# Editing a minibinder against a HigA2-like helix-turn-helix protein

The target is a bacterial HigA2-like helix-turn-helix domain-containing protein.

Target sequence: MTDNPHTGSSFDDFLESEGLYTECTAIAIKRVLARQLAEEMKKQNLTKTEMARQMQTSRAQLDRLLDPEKTGVSIETITRAASVVGRQLRIELV

Starting binder: LSKFAKNILNDYAEIEVGEEDFDDLIEFFLDIAAEAKTKKEKKKQKKEYIEVLEKIKELLLNKEKDPKERAKMEKRLTKKLKKFKKKMEKIIAQ

Here is the predicted structure of the unmutated complex.
């Protein structure tokens, strides 16, 4: 049985009718990003101190970026993190 | 101030921070200073980091509207900054 998590159009309609759709989408995106960054830091043996230093940011800001539930992080902060770990950030309106 | 120090100030003005984040910033600055190669660099860091910590102390104090709690917080933060200055002097002496 194949299950496509994006075929739930009635669920998307429910979220929109309850005013939740945008927040749920942002959290889903943030969870993926936070996981990918944490995995790259672990793979490269980057401590939070060293990561924040290379990003030229605070550990408080890095903690927000790595927190899967904190969506209020700037594109600038995300871009700096991607650059430090040598990954590319691709953002499209679909 | 350096670009790094300006970024730290912007981070703390932008995000919701408290006294625990002041403690973390002190630790972060001490970690960075321990990695510096010359006394000249460490002395520049000490001056710059004290200025940043003073500004963030004022940020935190301005958020506390109860004068009694603000005075207690001011005592705690001032003591922490004094300890930071002593720790920086030890790092410079090494």
């Amino acid at each position: 049985m194949t299950d496509n998590p994006h075929t739930g159009s009635s669920f998307d309609d429910f979220l929109e009718s309850e005013g939740l759709y945008t927040e749920c989408t942002a959290i889903a995106i943030k969870r993926v990003l936070a996981r990918q960054l944490a995995e790259e830091m672990k793979k490269q043996n980057l401590t939070k101190t060293e990561m924040a230093r290379q990003m030229q940011t605070s550990r408080a800001q890095l903690d927000r970026l790595l927190d899967p539930e904190k969506t209020g992080v700037s594109i600038e902060t995300i871009t700096r993190a991607a650059s430090v770990v040598g990954r590319q950030l691709r953002i499209e309106l679909v | 101030l350096s670009k790094f120090a300006k970024n730290i100030l912007n981070d703390y003005a932008e995000i919701e921070v408290g006294e625990e984040d002041f403690d973390d910033l002190i630790e972060f600055f001490l970690d960075i200073a321990a990695e510096a190669k010359t006394k000249k660099e460490k002395k520049k860091q000490k001056k710059e980091y004290i200025e940043v910590l003073e500004k963030i102390k004022e940020l935190l104090l301005n958020k506390e509207k109860d004068p009694k709690e603000r005075a207690k917080m001011e005592k705690r933060l001032t003591k922490k900054l004094k300890k930071f200055k002593k720790k920086m002097e030890k790092i410079i002496a090494q």

All structures and outcomes here come from computational prediction, not measurement.

## Round 1: I15L/E35Q

Binder I15, in the loop after helix 1, rests against target A60, Q61 and R64, while E35 in helix 2 has no steady contact. The pair of edits is expected to enhance affinity and becomes the running best.

L15 meets the same three residues, and Q35 grazes target E50. Leucine may fit better, or removing a negative charge near E50 may help; the two effects cannot be separated.

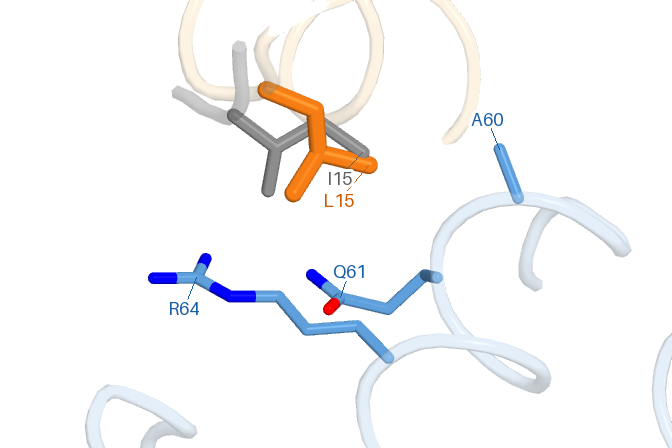
I15L beside target A60, Q61 and R64, with the old side chain gray, the new one orange and target residues blue. Only one of the repeated predictions is pictured each time, with dashes for its possible hydrogen bonds; some don't hold up in repeat predictions, and the text doesn't count them.

## Round 2: F4I/L15Y

Binder F4, in helix 1, lies against target Q56, and L15 covers target A60, Q61 and R64. A large loss of affinity is expected, so both edits are dropped.

No reliable bound structure emerges. Isoleucine lacks the flat ring that lay on Q56, and tyrosine may be too bulky for leucine's place.

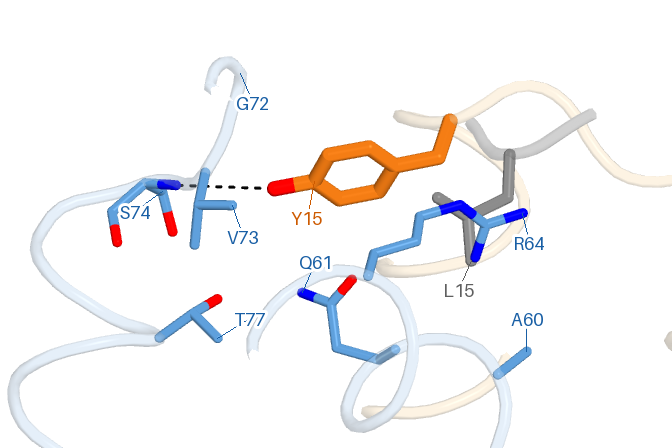
L15Y with target A60, Q61, R64 and nearby residues.

## Round 3: L15Y/F28W

The tyrosine at 15 now comes with an edit to binder F28, which reaches from helix 2 to target T49, A52 and R59. This combination is expected to reduce affinity sharply and is discarded.

The binder's placement becomes uncertain. Both edits enlarge side chains already in contact with the target, so crowding is plausible at either site.

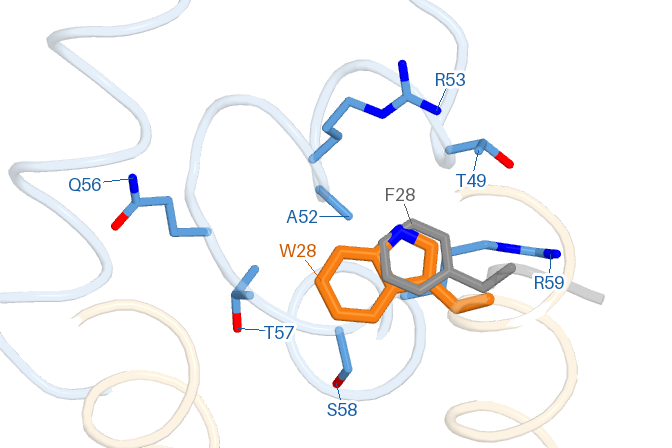
F28W among target residues including T49, A52 and R59.

## Round 4: K3Q/K72R

Binder K3 only brushes target Q56, and K72 in helix 4 has no steady contact. Expected affinity is essentially unchanged, and the running best stays.

Neither new residue engages the target, which fits positions at or beyond the edge of the interface.

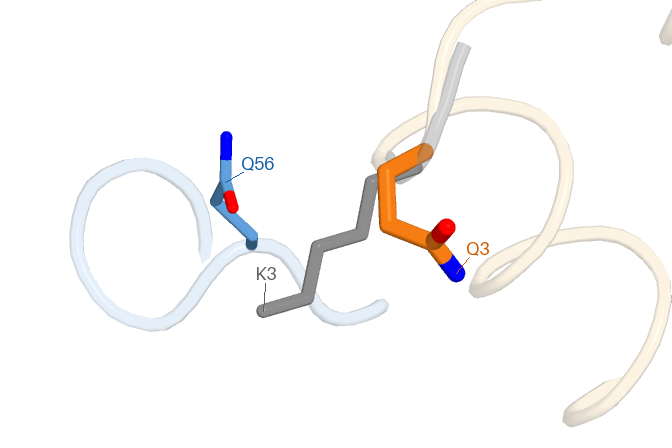
K3Q near target Q56.

## Round 5: L15W/D24F

Binder L15 sits on target A60, Q61 and R64. D24, in helix 2, forms a salt bridge with target R59 and hydrogen bonds to it through its own backbone. Affinity is expected to fall steeply, and neither edit is kept.

The prediction settles on no clear complex. Phenylalanine cannot form the salt bridge, and tryptophan, like tyrosine, may overfill position 15.

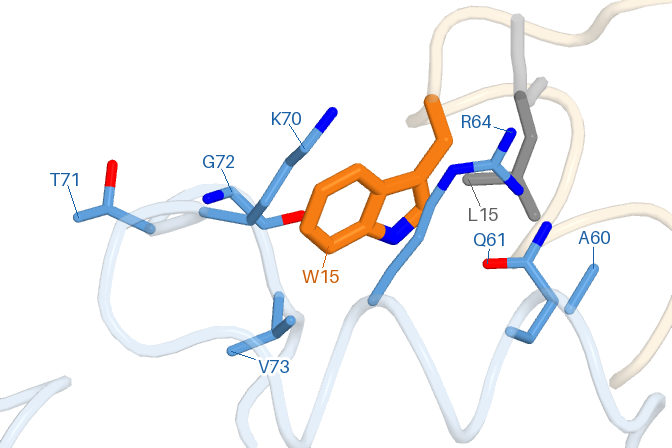
L15W with target A60, Q61, R64 and nearby residues.

## Round 6: E27K/F28L

Binder E27 makes only glancing contact with target R59, while F28 leans on target T49, A52 and R59. The edits are expected to reduce affinity greatly and are set aside.

There is no trustworthy binding mode to inspect. Lysine would bring positive charge near R59, and leucine may cover the patch less well than a phenyl ring.

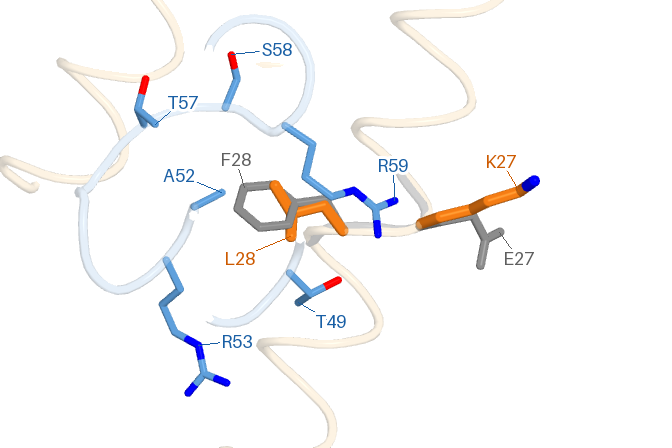
F28L and E27K laid onto the earlier design's pose, near target T49, A52 and R59.

## Round 7: E16D/L25E

Neither binder E16, in the loop, nor L25, in helix 2, touches the target consistently. Together the edits are expected to enhance affinity, giving a new running best.

The backbone of D16 hydrogen bonds to target R64. E25 fits against target S58 and R59 and hydrogen bonds to the backbone of R59 and A60. Those two begin a target helix, where exposed NH groups suit a carboxylate, a likely contribution to the gain.

Other contacts shift too. Binder D21 gains contact with target A60 and a salt bridge with R64, while binder I8 leaves target T57. Binder D24 loses its bonds to target R59 and ends up near the like-charged target D63.

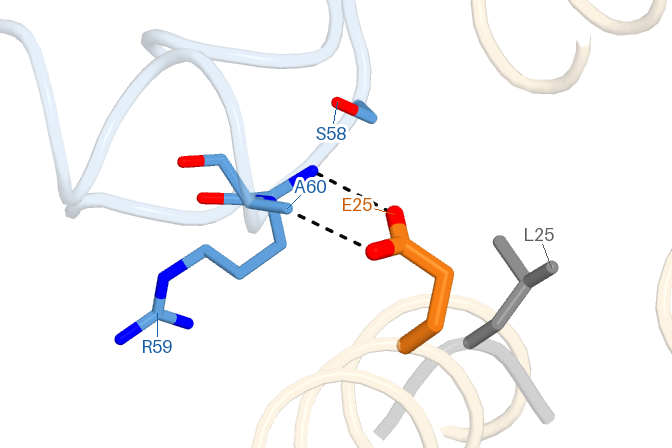
L25E beside target S58, R59 and A60.

## Round 8: F4L/D11Y

Binder F4 contacts target Q56. D11, also in helix 1, hydrogen bonds to target T57, S58 and Q61, including the S58 backbone. Much weaker binding is expected, and the running best stands.

The variant cannot be placed with confidence. A tyrosine is unlikely to reproduce the bonds of a compact carboxylate, though losing the ring at 4 may also matter.

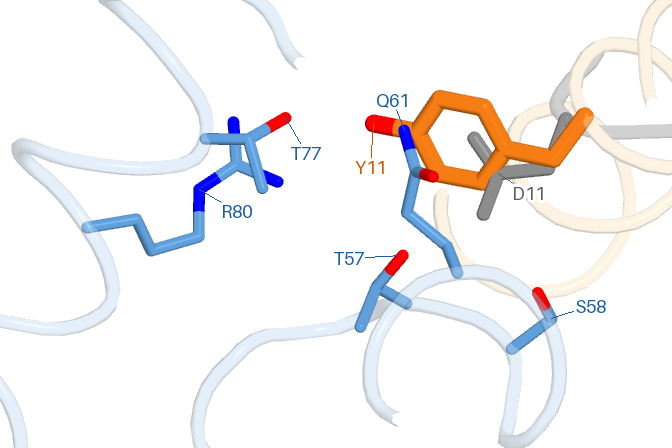
D11Y with target T57, S58, Q61, T77 and R80.

## Round 9: F28W/I32Q

Binder F28 covers target T49, A52 and R59, and I32, a turn further along, rests on target R53. The expected result is a severe drop in affinity, so neither edit carries forward.

No dependable complex is predicted. Tryptophan may again be too large, while glutamine gives up a nonpolar surface suited to the aliphatic part of R53.

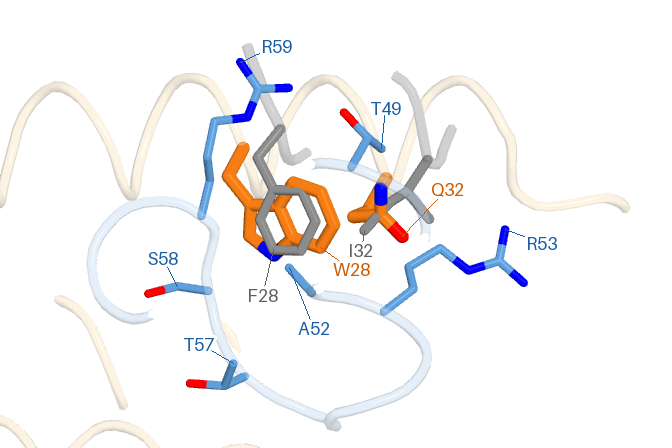
F28W and I32Q near target T49, A52, R53 and R59.

## Round 10: N7F/D16V

Binder N7, in helix 1, hydrogen bonds to the backbone of target Q56, and the backbone of D16 bonds to target R64. This pair is expected to reduce affinity substantially and is rejected.

The bound arrangement is unresolved. Phenylalanine cannot make asparagine's hydrogen bond, and branched valine could alter the loop shape that presents the backbone to R64.

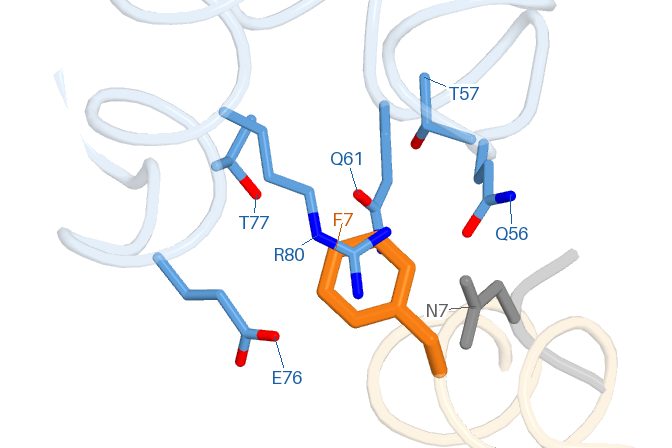
N7F with target Q56, T57 and nearby residues.

## Round 11: I8V/D11L

Binder I8 touches target S58, next to D11's bonds with target T57, S58 and Q61. Expected affinity drops a long way, leaving the running best in place.

Again there is no convincing pose. Leucine resembles aspartate in shape but has no side-chain hydrogen bonding, and the shorter valine may loosen the contact with S58.

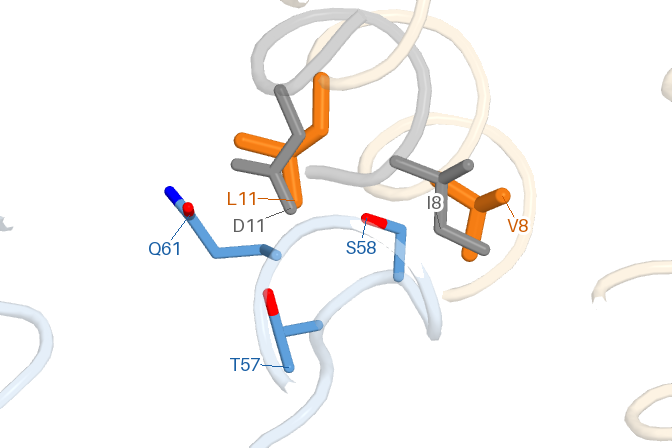
D11L and I8V beside target T57, S58 and Q61.

## Round 12: D11S/V17I

Binder D11 bonds to target T57, S58 and Q61, whereas V17 in the loop just skims target A60 and R64. The edits are expected to reduce affinity markedly and are not kept.

S11 still bonds to S58 and touches Q61, but the bonds to T57, Q61 and the S58 backbone are gone. I17 only grazes R64. Binder Y12 gains contact with S58, while E25 loses its packing on target R59 and its bond to the A60 backbone. A single hydroxyl probably cannot replace the carboxylate's network.

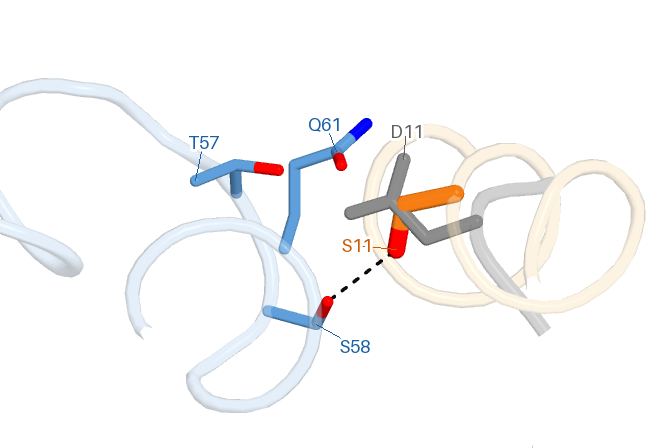
D11S beside target T57, S58 and Q61.

## Round 13: Y12A/D31S

Binder Y12, in helix 1, lies on target A60, and D31, in helix 2, touches and hydrogen bonds to target T49. A major loss of affinity is expected, and the variant is abandoned.

No well-defined complex results. Both side chains shrink, which may leave A60 uncovered and T49 out of reach.

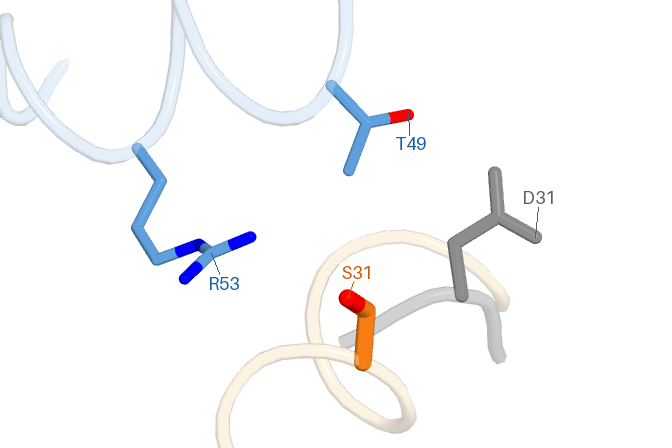
D31S near target T49 and R53.

## Round 14: D11E/F28H

Binder D11 holds target T57, S58 and Q61, and F28 sits against target T49, A52 and R59. Binding is expected to be far weaker, so the running best is unchanged.

The prediction offers no firm placement. Glutamate keeps the charge but may overshoot the hydrogen bond partners, and histidine is smaller and more polar than phenylalanine.

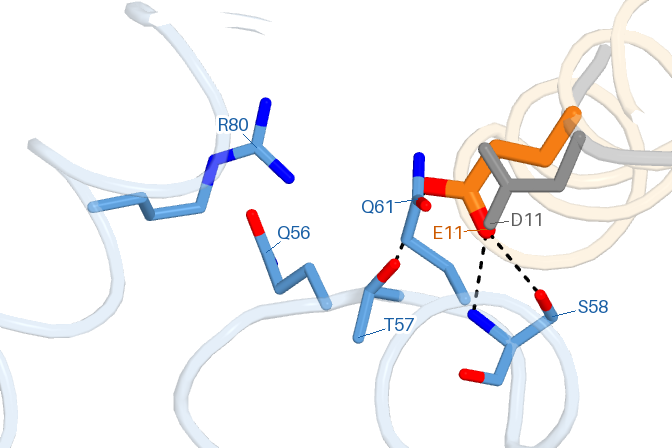
D11E with target T57, S58, Q61 and nearby residues.

## Round 15: N7S/F28E

Binder N7 bonds to the target Q56 backbone, and F28 contacts target T49, A52 and R59. These edits are expected to reduce affinity heavily and are dropped.

The complex is too uncertain to read contacts from. Serine may not reach Q56, and although glutamate could attract R59, this patch seems to prefer a nonpolar ring.

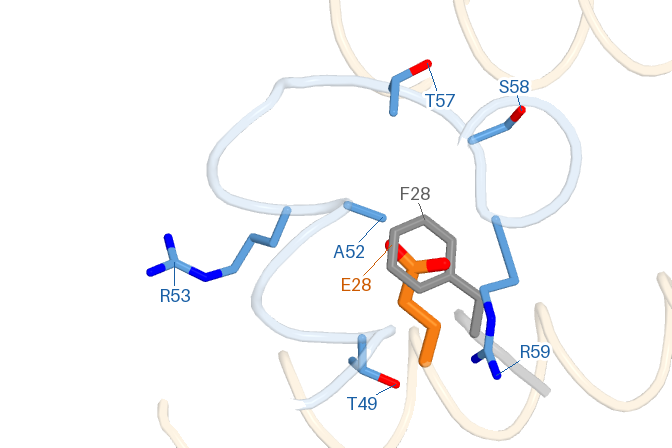
F28E among target residues including T49, A52 and R59.

## Round 16: D24N/D31E

Binder D24 sits near the negatively charged target D63, and D31 hydrogen bonds to target T49. The change is expected to enhance affinity, and this variant takes over as the running best.

N24 lightly touches target R59 and D63, while E31 keeps both the bond and the packing with T49. Relief of charge repulsion at 24 is a reasonable explanation, though glutamate's longer reach may also contribute.

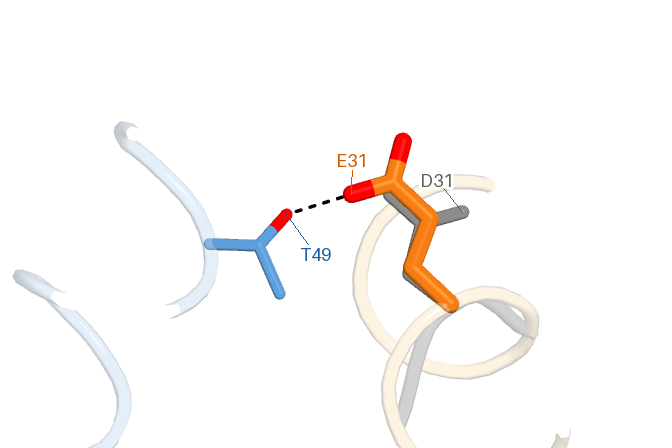
D31E beside target T49.

## Round 17: D21N/E25Q

Binder D21 touches target A60 and forms a salt bridge with R64, but is also close to target D63. E25 lies on target S58 and R59 and bonds to the R59 and A60 backbone. Swapping both acids for amides is expected to reduce affinity by a wide margin, so the acids stay.

N21 barely reaches A60, Q25 only brushes S58 and R59, and binder Y12 loses A60. Unlike D24, these acids had favorable partners, and losing them apparently outweighs any relief near D63.

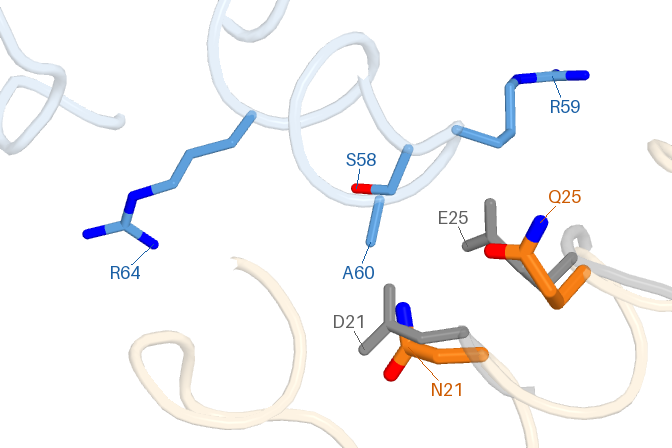
E25Q and D21N with target S58, R59, A60 and R64.

## Round 18: D11Q/E31T

Binder D11 hydrogen bonds to target T57, S58 and Q61, and E31 to target T49. The expected affinity is much lower, and both edits are discarded.

Q11 retains the bonds to T57 and S58 but loses the one to Q61. T31 touches T49 without bonding to it. Each edit removes a negative charge and a hydrogen bond, so either could account for the loss.

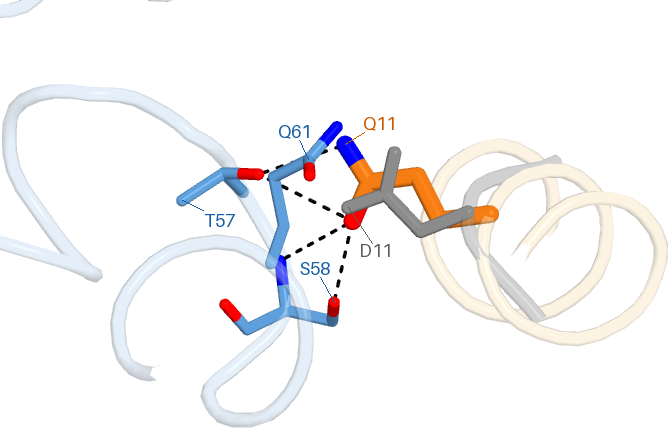
D11Q beside target T57, S58 and Q61.

## Round 19: K3Q/E58Q

Binder K3 grazes target Q56, and binder E58 in helix 3 has no steady contact. No real change in affinity is expected, and the running best remains.

Neither glutamine makes a lasting contact, so these charges seem to matter little to the interface.

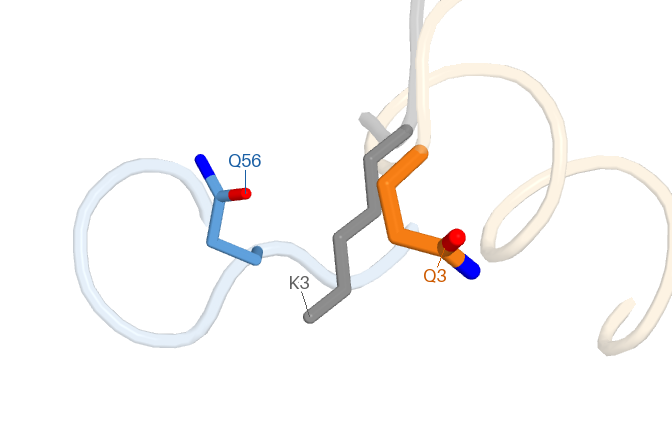
K3Q near target Q56.

## The best design and what the target wants

The best design comes from round 16 and carries I15L/E16D/D24N/L25E/D31E/E35Q. Its interface is confidently predicted, and its expected affinity is far above that of the starting binder.

Final binder: LSKFAKNILNDYAELDVGEEDFDNEIEFFLEIAAQAKTKKEKKKQKKEYIEVLEKIKELLLNKEKDPKERAKMEKRLTKKLKKFKKKMEKIIAQ

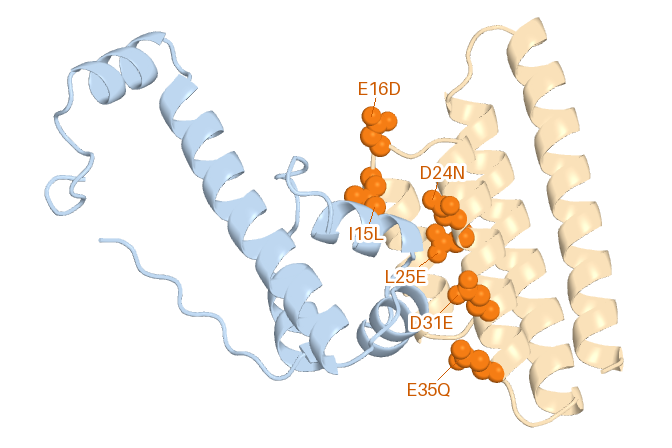
The whole final complex, with the target pale blue, the binder pale orange and side chains that differ from the start as orange spheres.

Because edits came in pairs, preferences at single positions are inferences. The predictions favor well-placed carboxylates around target residues 57 to 64: binder D11 for T57, S58 and Q61, E25 for the R59 and A60 backbone, and D21 for R64. Every variant that replaced D11 is expected to bind far more weakly, even those with glutamate or glutamine. At binder position 24, near target D63, neutral asparagine is favored.

Around these bonds, the predictions favor nonpolar side chains of the right size: binder F28 on target T49, A52 and R59, and L15 on target A60, Q61 and R64. Binder F4, I8, Y12 and I32 add contact with target Q56, S58, A60 and R53, respectively. Further hydrogen bonds run from binder N7 to the target Q56 backbone, from the D16 backbone to target R64, from E31 to target T49 and, in the final complex, from Q35 to target R53.

The predictions argue against large aromatics at binder position 15, any tested replacement for F28, serine or threonine at 31, and neutralizing 21 and 25 together. The edits tried at binder positions 3, 58 and 72 make little predicted difference.